User: The target is an SDR family NAD(P)-dependent oxidoreductase from Nonomuraea cypriaca.

Target sequence: MPYVEGGLETAGVGQALHERADLFVSPVLSAGDDLLGLGIHGREADQPPEDRLRREHGRLDVLVNNAGTVVDRLAADTTAVEMRHTFEVNVFGVVTVIHAMLPLLRASLAPRIVNVSSTTASLGLTSGGADFGGDAERRIAYSSSKTALNMLTVQYAHAFAKDPGLSHIKINSATPGYTATDLTGHRGTRTVEEGARVIVDLATLDSAGPTGGFFNDQGRVPW

Starting binder sequence: MIAFVYGPFAMPVEVDEERKEIKSYIYDYETGEEYEIRVKSDSFELRDVVAKGLRVFNEFVRENS

Computed backbone of the complex, before any changes:
Amino acid sequence: MPYVEGGLETAGVGQALHERADLFVSPVLSAGDDLLGLGIHGREADQPPEDRLRREHGRLDVLVNNAGTVVDRLAADTTAVEMRHTFEVNVFGVVTVIHAMLPLLRASLAPRIVNVSSTTASLGLTSGGADFGGDAERRIAYSSSKTALNMLTVQYAHAFAKDPGLSHIKINSATPGYTATDLTGHRGTRTVEEGARVIVDLATLDSAGPTGGFFNDQGRVPW
Amino acid sequence: MIAFVYGPFAMPVEVDEERKEIKSYIYDYETGEEYEIRVKSDSFELRDVVAKGLRVFNEFVRENS
């Protein structure tokens, strides 16, 4: 999981909620001194977030499609079942969210979409023989899904540019990992802050900033 | 307005300058439940709001996986 932001696999909702009961009361540890209160255990929401955002704010300025599921599986053992699940989360889920949020993004003066991808999604680096570390050979589904996500970034950027109501939207892919020679933050140990920098930069681009690109914290990454 | 999404979770983020807070409702699409989060902030520059929101969301996701 070294190249996933957060390094997490998607858990089943029922298990996650049971396991997180105490967490929802006290997620203060990593937010440090800034957290004023996690005021609640869960409560039943009366509407999905896109409807609340529309009713209360009318616009969405930044959408971060952050991370996805990883399954480690040898090439010989990779099946369509895990591939399907991985794509449901990492690819289809992103399409679903962009579709739901698009009216709100249209309403923003400077809307930015950041798709969190992976360096292992680079066809250029991968076909060129880049060494991503020991677990990369187990990441066929994950890396493939992030390559598909990269194509979504490109295709949405092109479509937005041709629609006058959407041409102000910038959409880019980010990888929180870094080059194969930068060992540390060594993919598995990179801090949230280090991986977050490129995401923050792409979320806050001025009007001259890029769209339809793939970036790490040092610049452009080959597709 | 800012939103972070991972799996069944979405975290729209709001600013309340009067109370000096960044607040959010993390919504779970699978259960229909939401969780309110508030974070103190002396800055409401967009970069700072995005950075703080991302940190909180990543911690939430990490602890619930």

All structures and effects discussed here are computed predictions rather than measurements.

The first variant carries Tyr6Asn, in the binder's first strand, where the tyrosine rests against target Asn66, Ala67 and Gly68. What happens?

Advisor: The swap is predicted to strengthen binding, and this variant becomes the incumbent. Asn6 stays against target Asn66 and Ala67 and adds a hydrogen bond to the Asn66 backbone. A small amide probably suits this exposed backbone better than a bulky ring, though the pose also shifts.

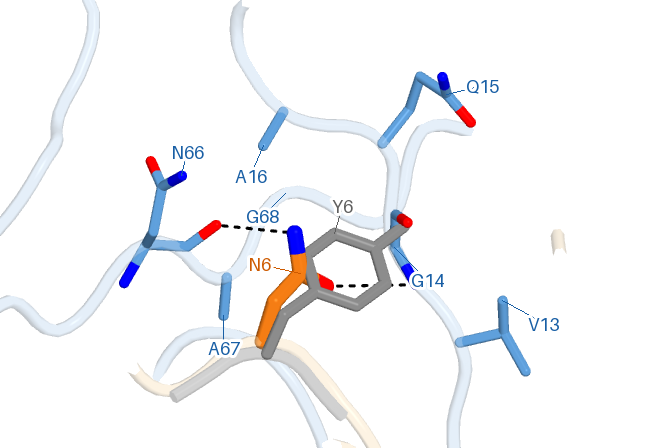
Tyr6Asn beside target Asn66, Ala67 and Gly68, with the old side chain gray, the new one orange and target residues blue. Dashes in these pictures mark polar contacts in a single prediction; a bond that most other predictions lack is treated as absent in the text.

User: What about Phe60Leu, in the binder's helix? The phenylalanine has no steady target contact.

Advisor: This variant is expected to be a weaker binder. Leu60 reaches target Leu29, but the pose moves and binder Ala10 and Ile37 lose their contacts with target Pro49 and Ile40. The ring may help support the binder's own fold.

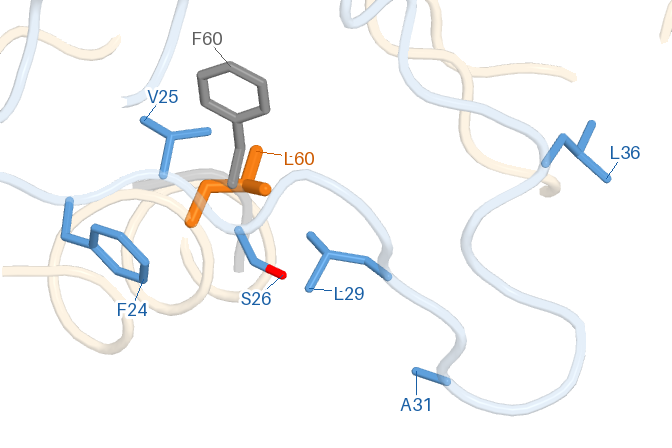
Phe60Leu with target Phe24, Leu29 and Leu36.

User: Binder Ala3 touches target Leu60, and its backbone hydrogen-bonds to target Val62 and Val64. How does Ala3Gly fare?

Advisor: It is predicted to be damaging. The backbone bonds survive, but the Leu60 contact goes with the methyl group. Glycine likely leaves a hydrophobic spot unfilled and makes the strand floppier.

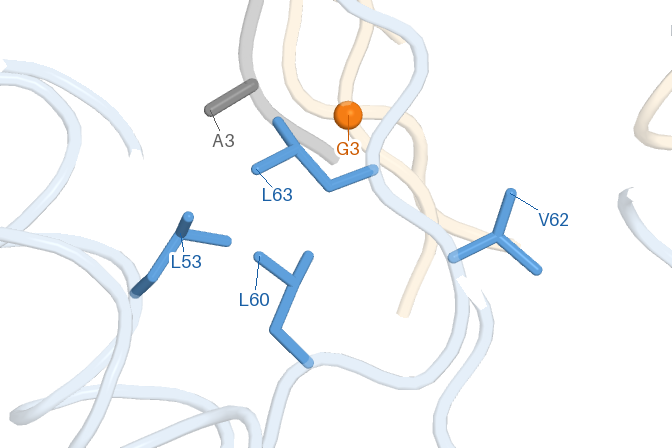
Ala3Gly with target Leu53, Leu60, Val62 and Leu63.

User: And Ala3Leu together with Gly32Lys? Binder Gly32, in the fourth strand, makes a backbone hydrogen bond with target Ala45.

Advisor: The pair is predicted to be advantageous, and both swaps pass into the new incumbent. Leu3 keeps the strand pairing and nestles among target Leu53, Leu60, Leu63 and Met101, while Lys32 just retains the backbone bond. Filling that hydrophobic pocket is a plausible explanation, but neither swap is tested alone.

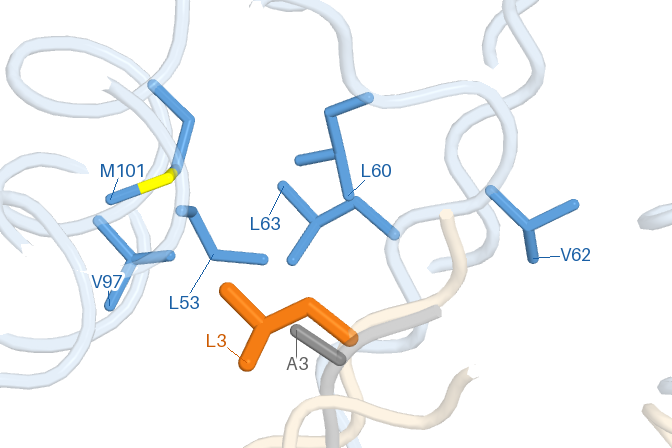
Ala3Leu among target Leu53, Leu60, Leu63 and Met101.

User: Does Glu63Lys matter? This glutamate, near the end of the binder's helix, makes no lasting contact with the target.

Advisor: The charge reversal is predicted to be tolerated, with no clear gain, so the incumbent stays. Lys63 finds no steady partner either, which probably explains why its charge matters little.

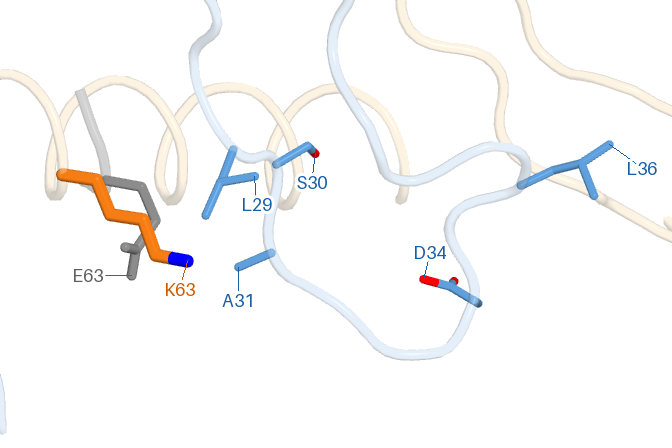
Glu63Lys with target Leu29, Ser30 and Asp34.

User: Binder Phe4, in the first strand, lies against target Val64. What does Phe4Asn do?

Advisor: It is predicted to weaken binding sharply. Asn4 only grazes Val64. A small polar group presumably cannot replace the ring's hydrophobic bulk, whether against the target or within the binder.

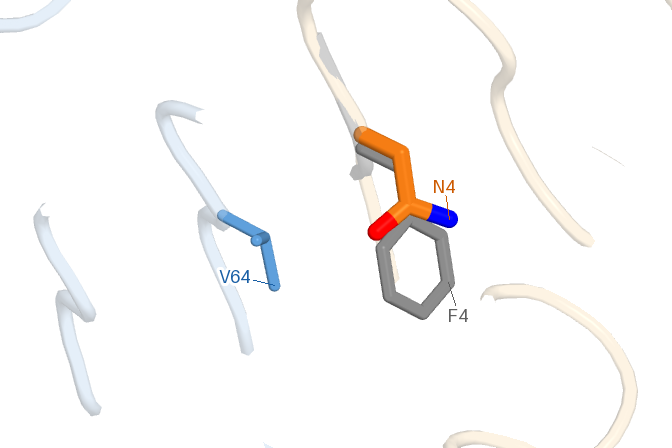
Phe4Asn beside target Val64.

User: Binder Glu34, in the fourth strand, forms salt bridges with target Arg43 and Arg52, pairs with the Arg43 backbone and touches Ala45. What comes of Glu34Leu?

Advisor: Predicted binding is about the same, and the swap is not kept. The pose shifts, with Leu34 making a backbone bond to target Val28 and leaning on target Leu35. These new contacts may offset the lost salt bridges.

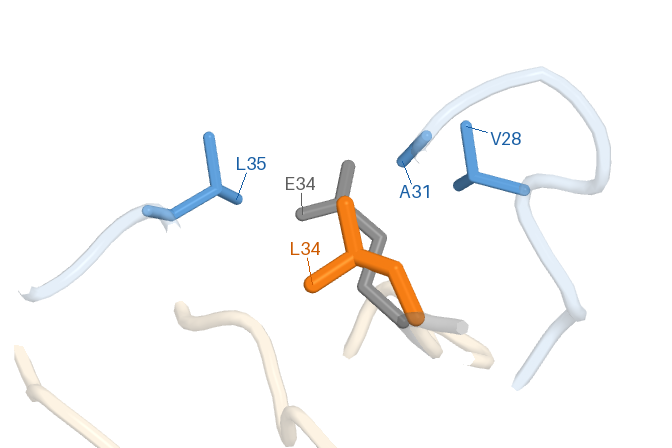
Glu34Leu with target Val28, Ala31 and Leu35, the old binder laid onto the new pose.

User: How about Phe57Leu? That helix residue of the binder has no consistent target partner.

Advisor: A weaker binder is expected. Leu57 has no partner either, while the pose moves and binder Pro12 loses target Pro49. Direct contacts at position 57 don't explain the result; the ring may brace the helix against the binder's sheet.

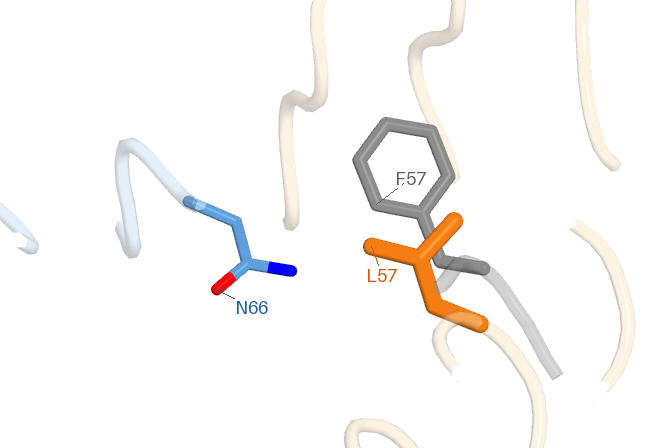
Phe57Leu with target Asn66.

User: The next variant combines Leu3Ile and Glu59Tyr. Binder Leu3 sits among target Leu53, Leu60, Leu63 and Met101, while Glu59, in the helix, has no steady contact.

Advisor: Together they are predicted to be damaging. Ile3 keeps the three leucines and the backbone bonds but no longer reaches Met101, and Tyr59 gains no partner. Isoleucine's earlier branching may fit the pocket less well, although the tyrosine could also be responsible.

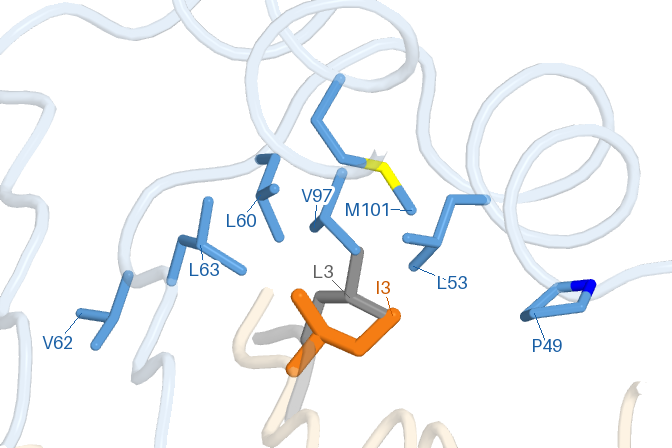
Leu3Ile among target Leu53, Leu60, Leu63 and Met101.

User: Arg47, in the binder's helix, lies along target Val200 and Thr204, hydrogen-bonds to Thr204 and forms a salt bridge with Asp201. What is the effect of Arg47Leu?

Advisor: The swap is predicted to weaken binding. Leu47 settles against target Ala196, Arg197 and Val200 in a shifted pose, without either polar bond. Arginine likely suits this target helix because its long stem covers Val200 while its charged tip meets Asp201.

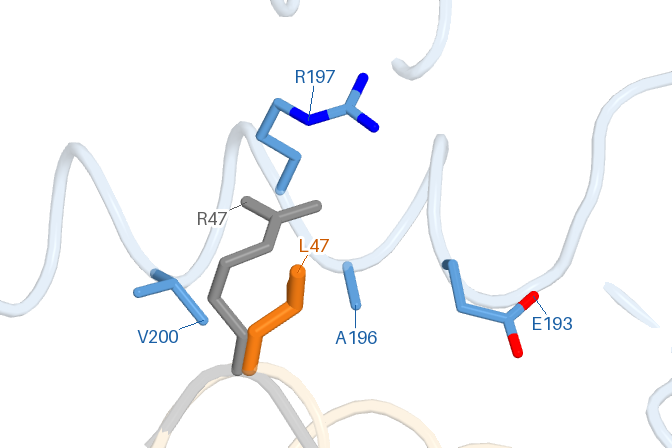
Arg47Leu with target Ala196, Arg197 and Val200, the old binder laid onto the new pose.

User: And Ile37Leu, in the binder's fourth strand, where the isoleucine touches target Leu38?

Advisor: It is predicted to be tolerated, leaving the incumbent in place. Leu37 merely brushes target Gly37 and Leu38, which suggests that snug packing on this loop adds little.

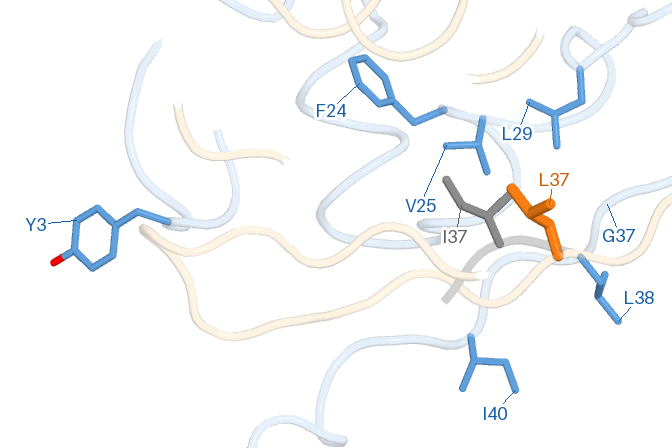
Ile37Leu with target Gly37, Leu38 and Ile40.

User: Binder Pro12, in the second strand, rests on target Pro49 and Leu53. How does Pro12Glu turn out?

Advisor: This variant is expected to be a stronger binder and takes over as the incumbent. Glu12 keeps the Leu53 contact and forms a salt bridge with target Arg52. The complementary charge probably helps, and removing proline may also let the strand adopt a more regular shape.

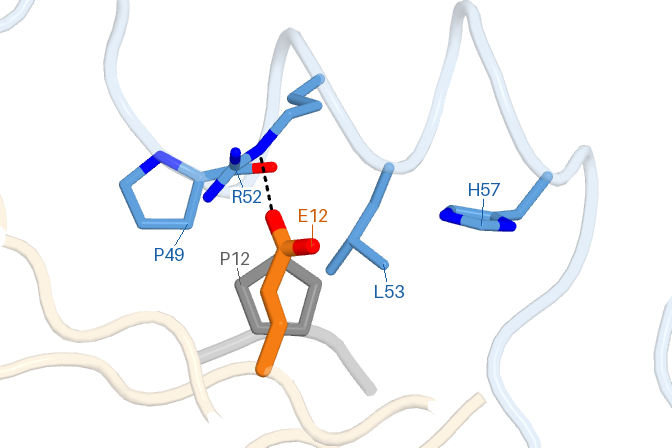
Pro12Glu with target Pro49, Arg52 and Leu53.

User: What about Met1Pro with Arg47His? Binder Met1 touches target Leu53 and His57 and makes backbone bonds with Asp61 and Val62. Binder Arg47 now contacts target Val200 and Asp201.

Advisor: The combination is predicted to weaken binding. Pro1 keeps most of those contacts and adds target Arg59, but loses one hydrogen bond to Asp61. His47 touches Val200 and Thr204 and trades the Asp201 salt bridge for a hydrogen bond. Either loss could be the cause, and the second would agree with Arg47Leu.

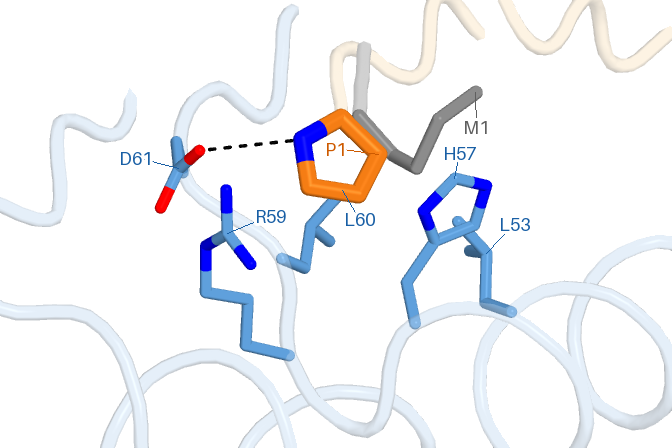
Met1Pro with target Leu53, His57, Arg59 and Asp61.

User: Now Glu21Asp comes with Glu34Leu. Binder Glu21, in the third strand, has no steady contact, while Glu34 still bridges to target Arg43 and Arg52.

Advisor: The pair is predicted to be neutral, so the incumbent remains. Neither new residue holds a steady contact, and the binder adopts a different pose. Glu34 again looks replaceable, though its salt bridges may still help define the incumbent's arrangement.

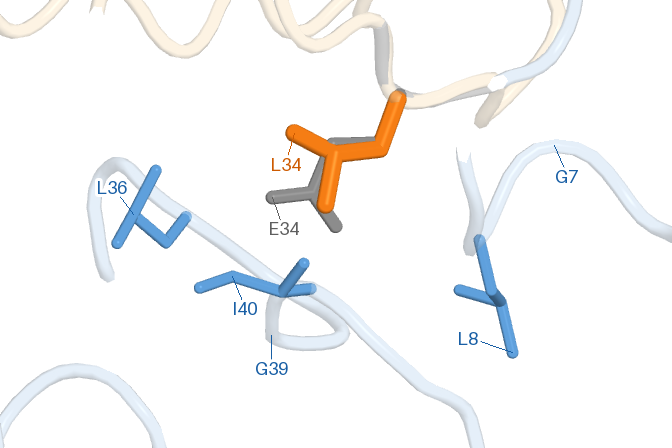
Glu34Leu with target Leu8, Leu36 and Ile40, the old binder laid onto the new pose.

User: How do Met1Leu and Tyr27Leu fare together? Binder Met1 lies against target Leu53 and His57, and Tyr27, in the third strand, covers target Ala45, Pro48 and Pro49.

Advisor: They are predicted to be tolerated, but are not carried forward. Leu1 keeps the backbone bonds and moves onto target Leu60. Leu27 has no steady contact, and binder Glu12 and Tyr25 both lose target Arg52. The contacts don't explain why these losses cost so little.

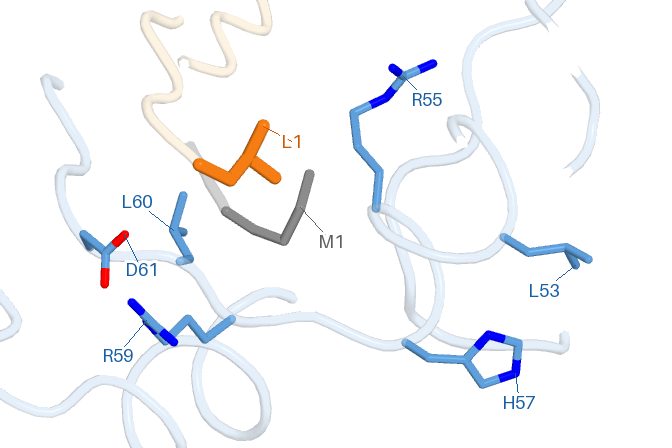
Met1Leu with target Leu53, His57, Leu60 and Asp61.

User: Binder Val5 pairs its backbone with target Val64 and Asn66 and touches target Val97. What does Val5Pro do?

Advisor: A much weaker binder is expected. Those contacts all disappear, and Pro5 ends up against target His85 as the pose shifts. Proline lacks a backbone NH and fits poorly within a sheet, so it most likely breaks the pairing between the two proteins' strands.

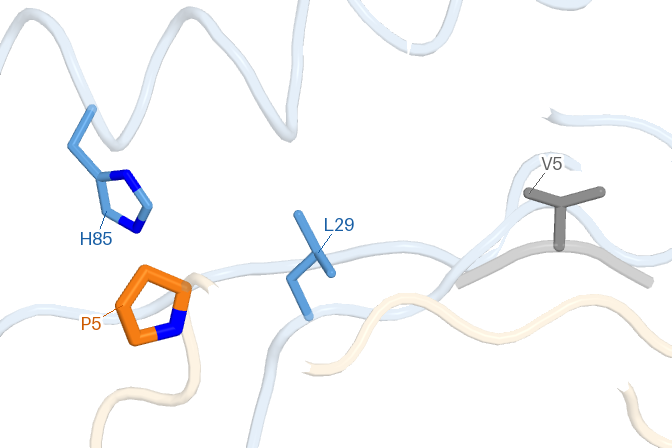
Val5Pro with target Leu29 and His85, the old binder laid onto the new pose.

User: And Phe4Val with Ile37Val? In the incumbent, binder Phe4 contacts target Val64, and binder Ile37 contacts target Ile40.

Advisor: This pair is predicted to be severely damaging. Val4 still touches Val64, while Val37 only skims target Leu38. The effects cannot be separated, but the results for Phe4Asn and Ile37Leu point toward position 4. If so, touching Val64 is not enough, and the ring's size or shape matters too.

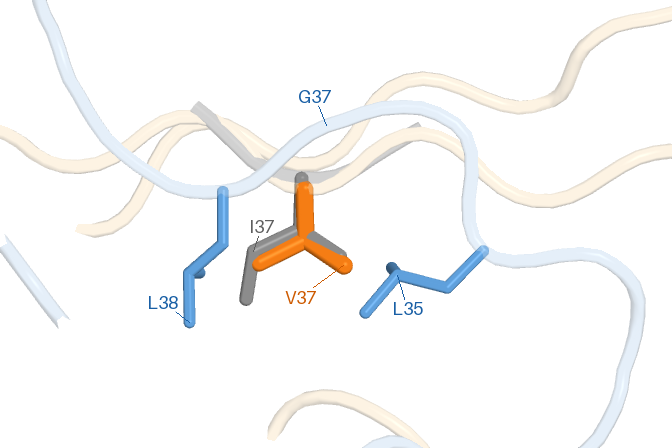
Ile37Val with target Leu35, Gly37 and Leu38, the old binder laid onto the new pose.

User: What about Arg55Lys, in the binder's helix? The arginine makes only slight contact with target Glu193.

Advisor: Predicted binding is essentially unchanged, and the incumbent stands. In a shifted pose, Lys55 lightly brushes target Ser30 and Leu35. Both residues are positive and only loosely engaged, which probably makes them interchangeable.

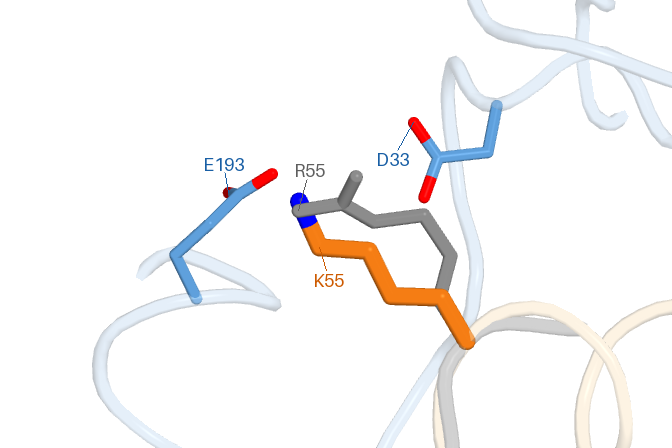
Arg55Lys with target Asp33 and Glu193, the old binder laid onto the new pose.

User: Which design is best overall, and what does this target want from a binder?

Advisor: The best carries Ala3Leu, Tyr6Asn, Pro12Glu and Gly32Lys. It is expected to be a much stronger binder than the starting design, and its interface is modelled with confidence.

Final binder sequence: MILFVNGPFAMEVEVDEERKEIKSYIYDYETKEEYEIRVKSDSFELRDVVAKGLRVFNEFVRENS

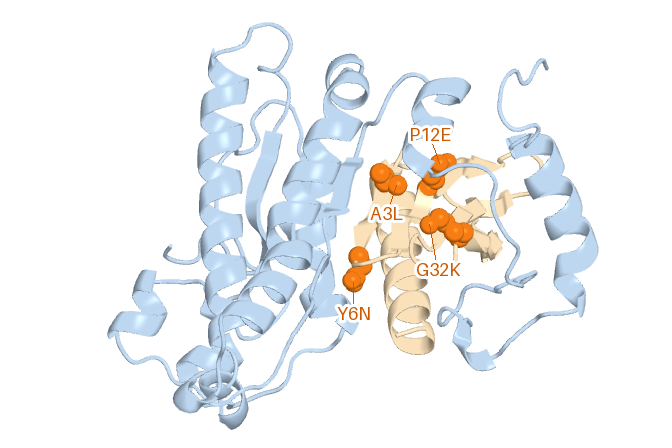
The final complex, with the target pale blue, the binder pale orange and the side chains that differ from the start as orange spheres.

The predictions favor a first binder strand that pairs with the target backbone from Asp61 to Asn66. Along it, they favor leucine at position 3 for the pocket of target Leu53, Leu60, Leu63 and Met101, though that swap only appears alongside another. They also favor a large aromatic residue at 4, a strand-compatible residue such as valine at 5, and a small amide at 6 to bond with the target Asn66 backbone.

Beyond that strand, the favored charges are an acid at binder position 12, facing target Arg52, and arginine at 47, reaching over target Val200 to Asp201. Binder Leu46, Val50 and Leu54 add hydrophobic contacts with that same target helix, but are untested. Binder positions 34, 37, 55 and 63 accept the single swaps tried, although changing 34 moves the pose.

The predictions argue against glycine at binder position 3, small side chains at 4, proline at 5 and removing the charge at 47. They also favor keeping binder Phe57 and Phe60, which may support the fold even without steady target contacts.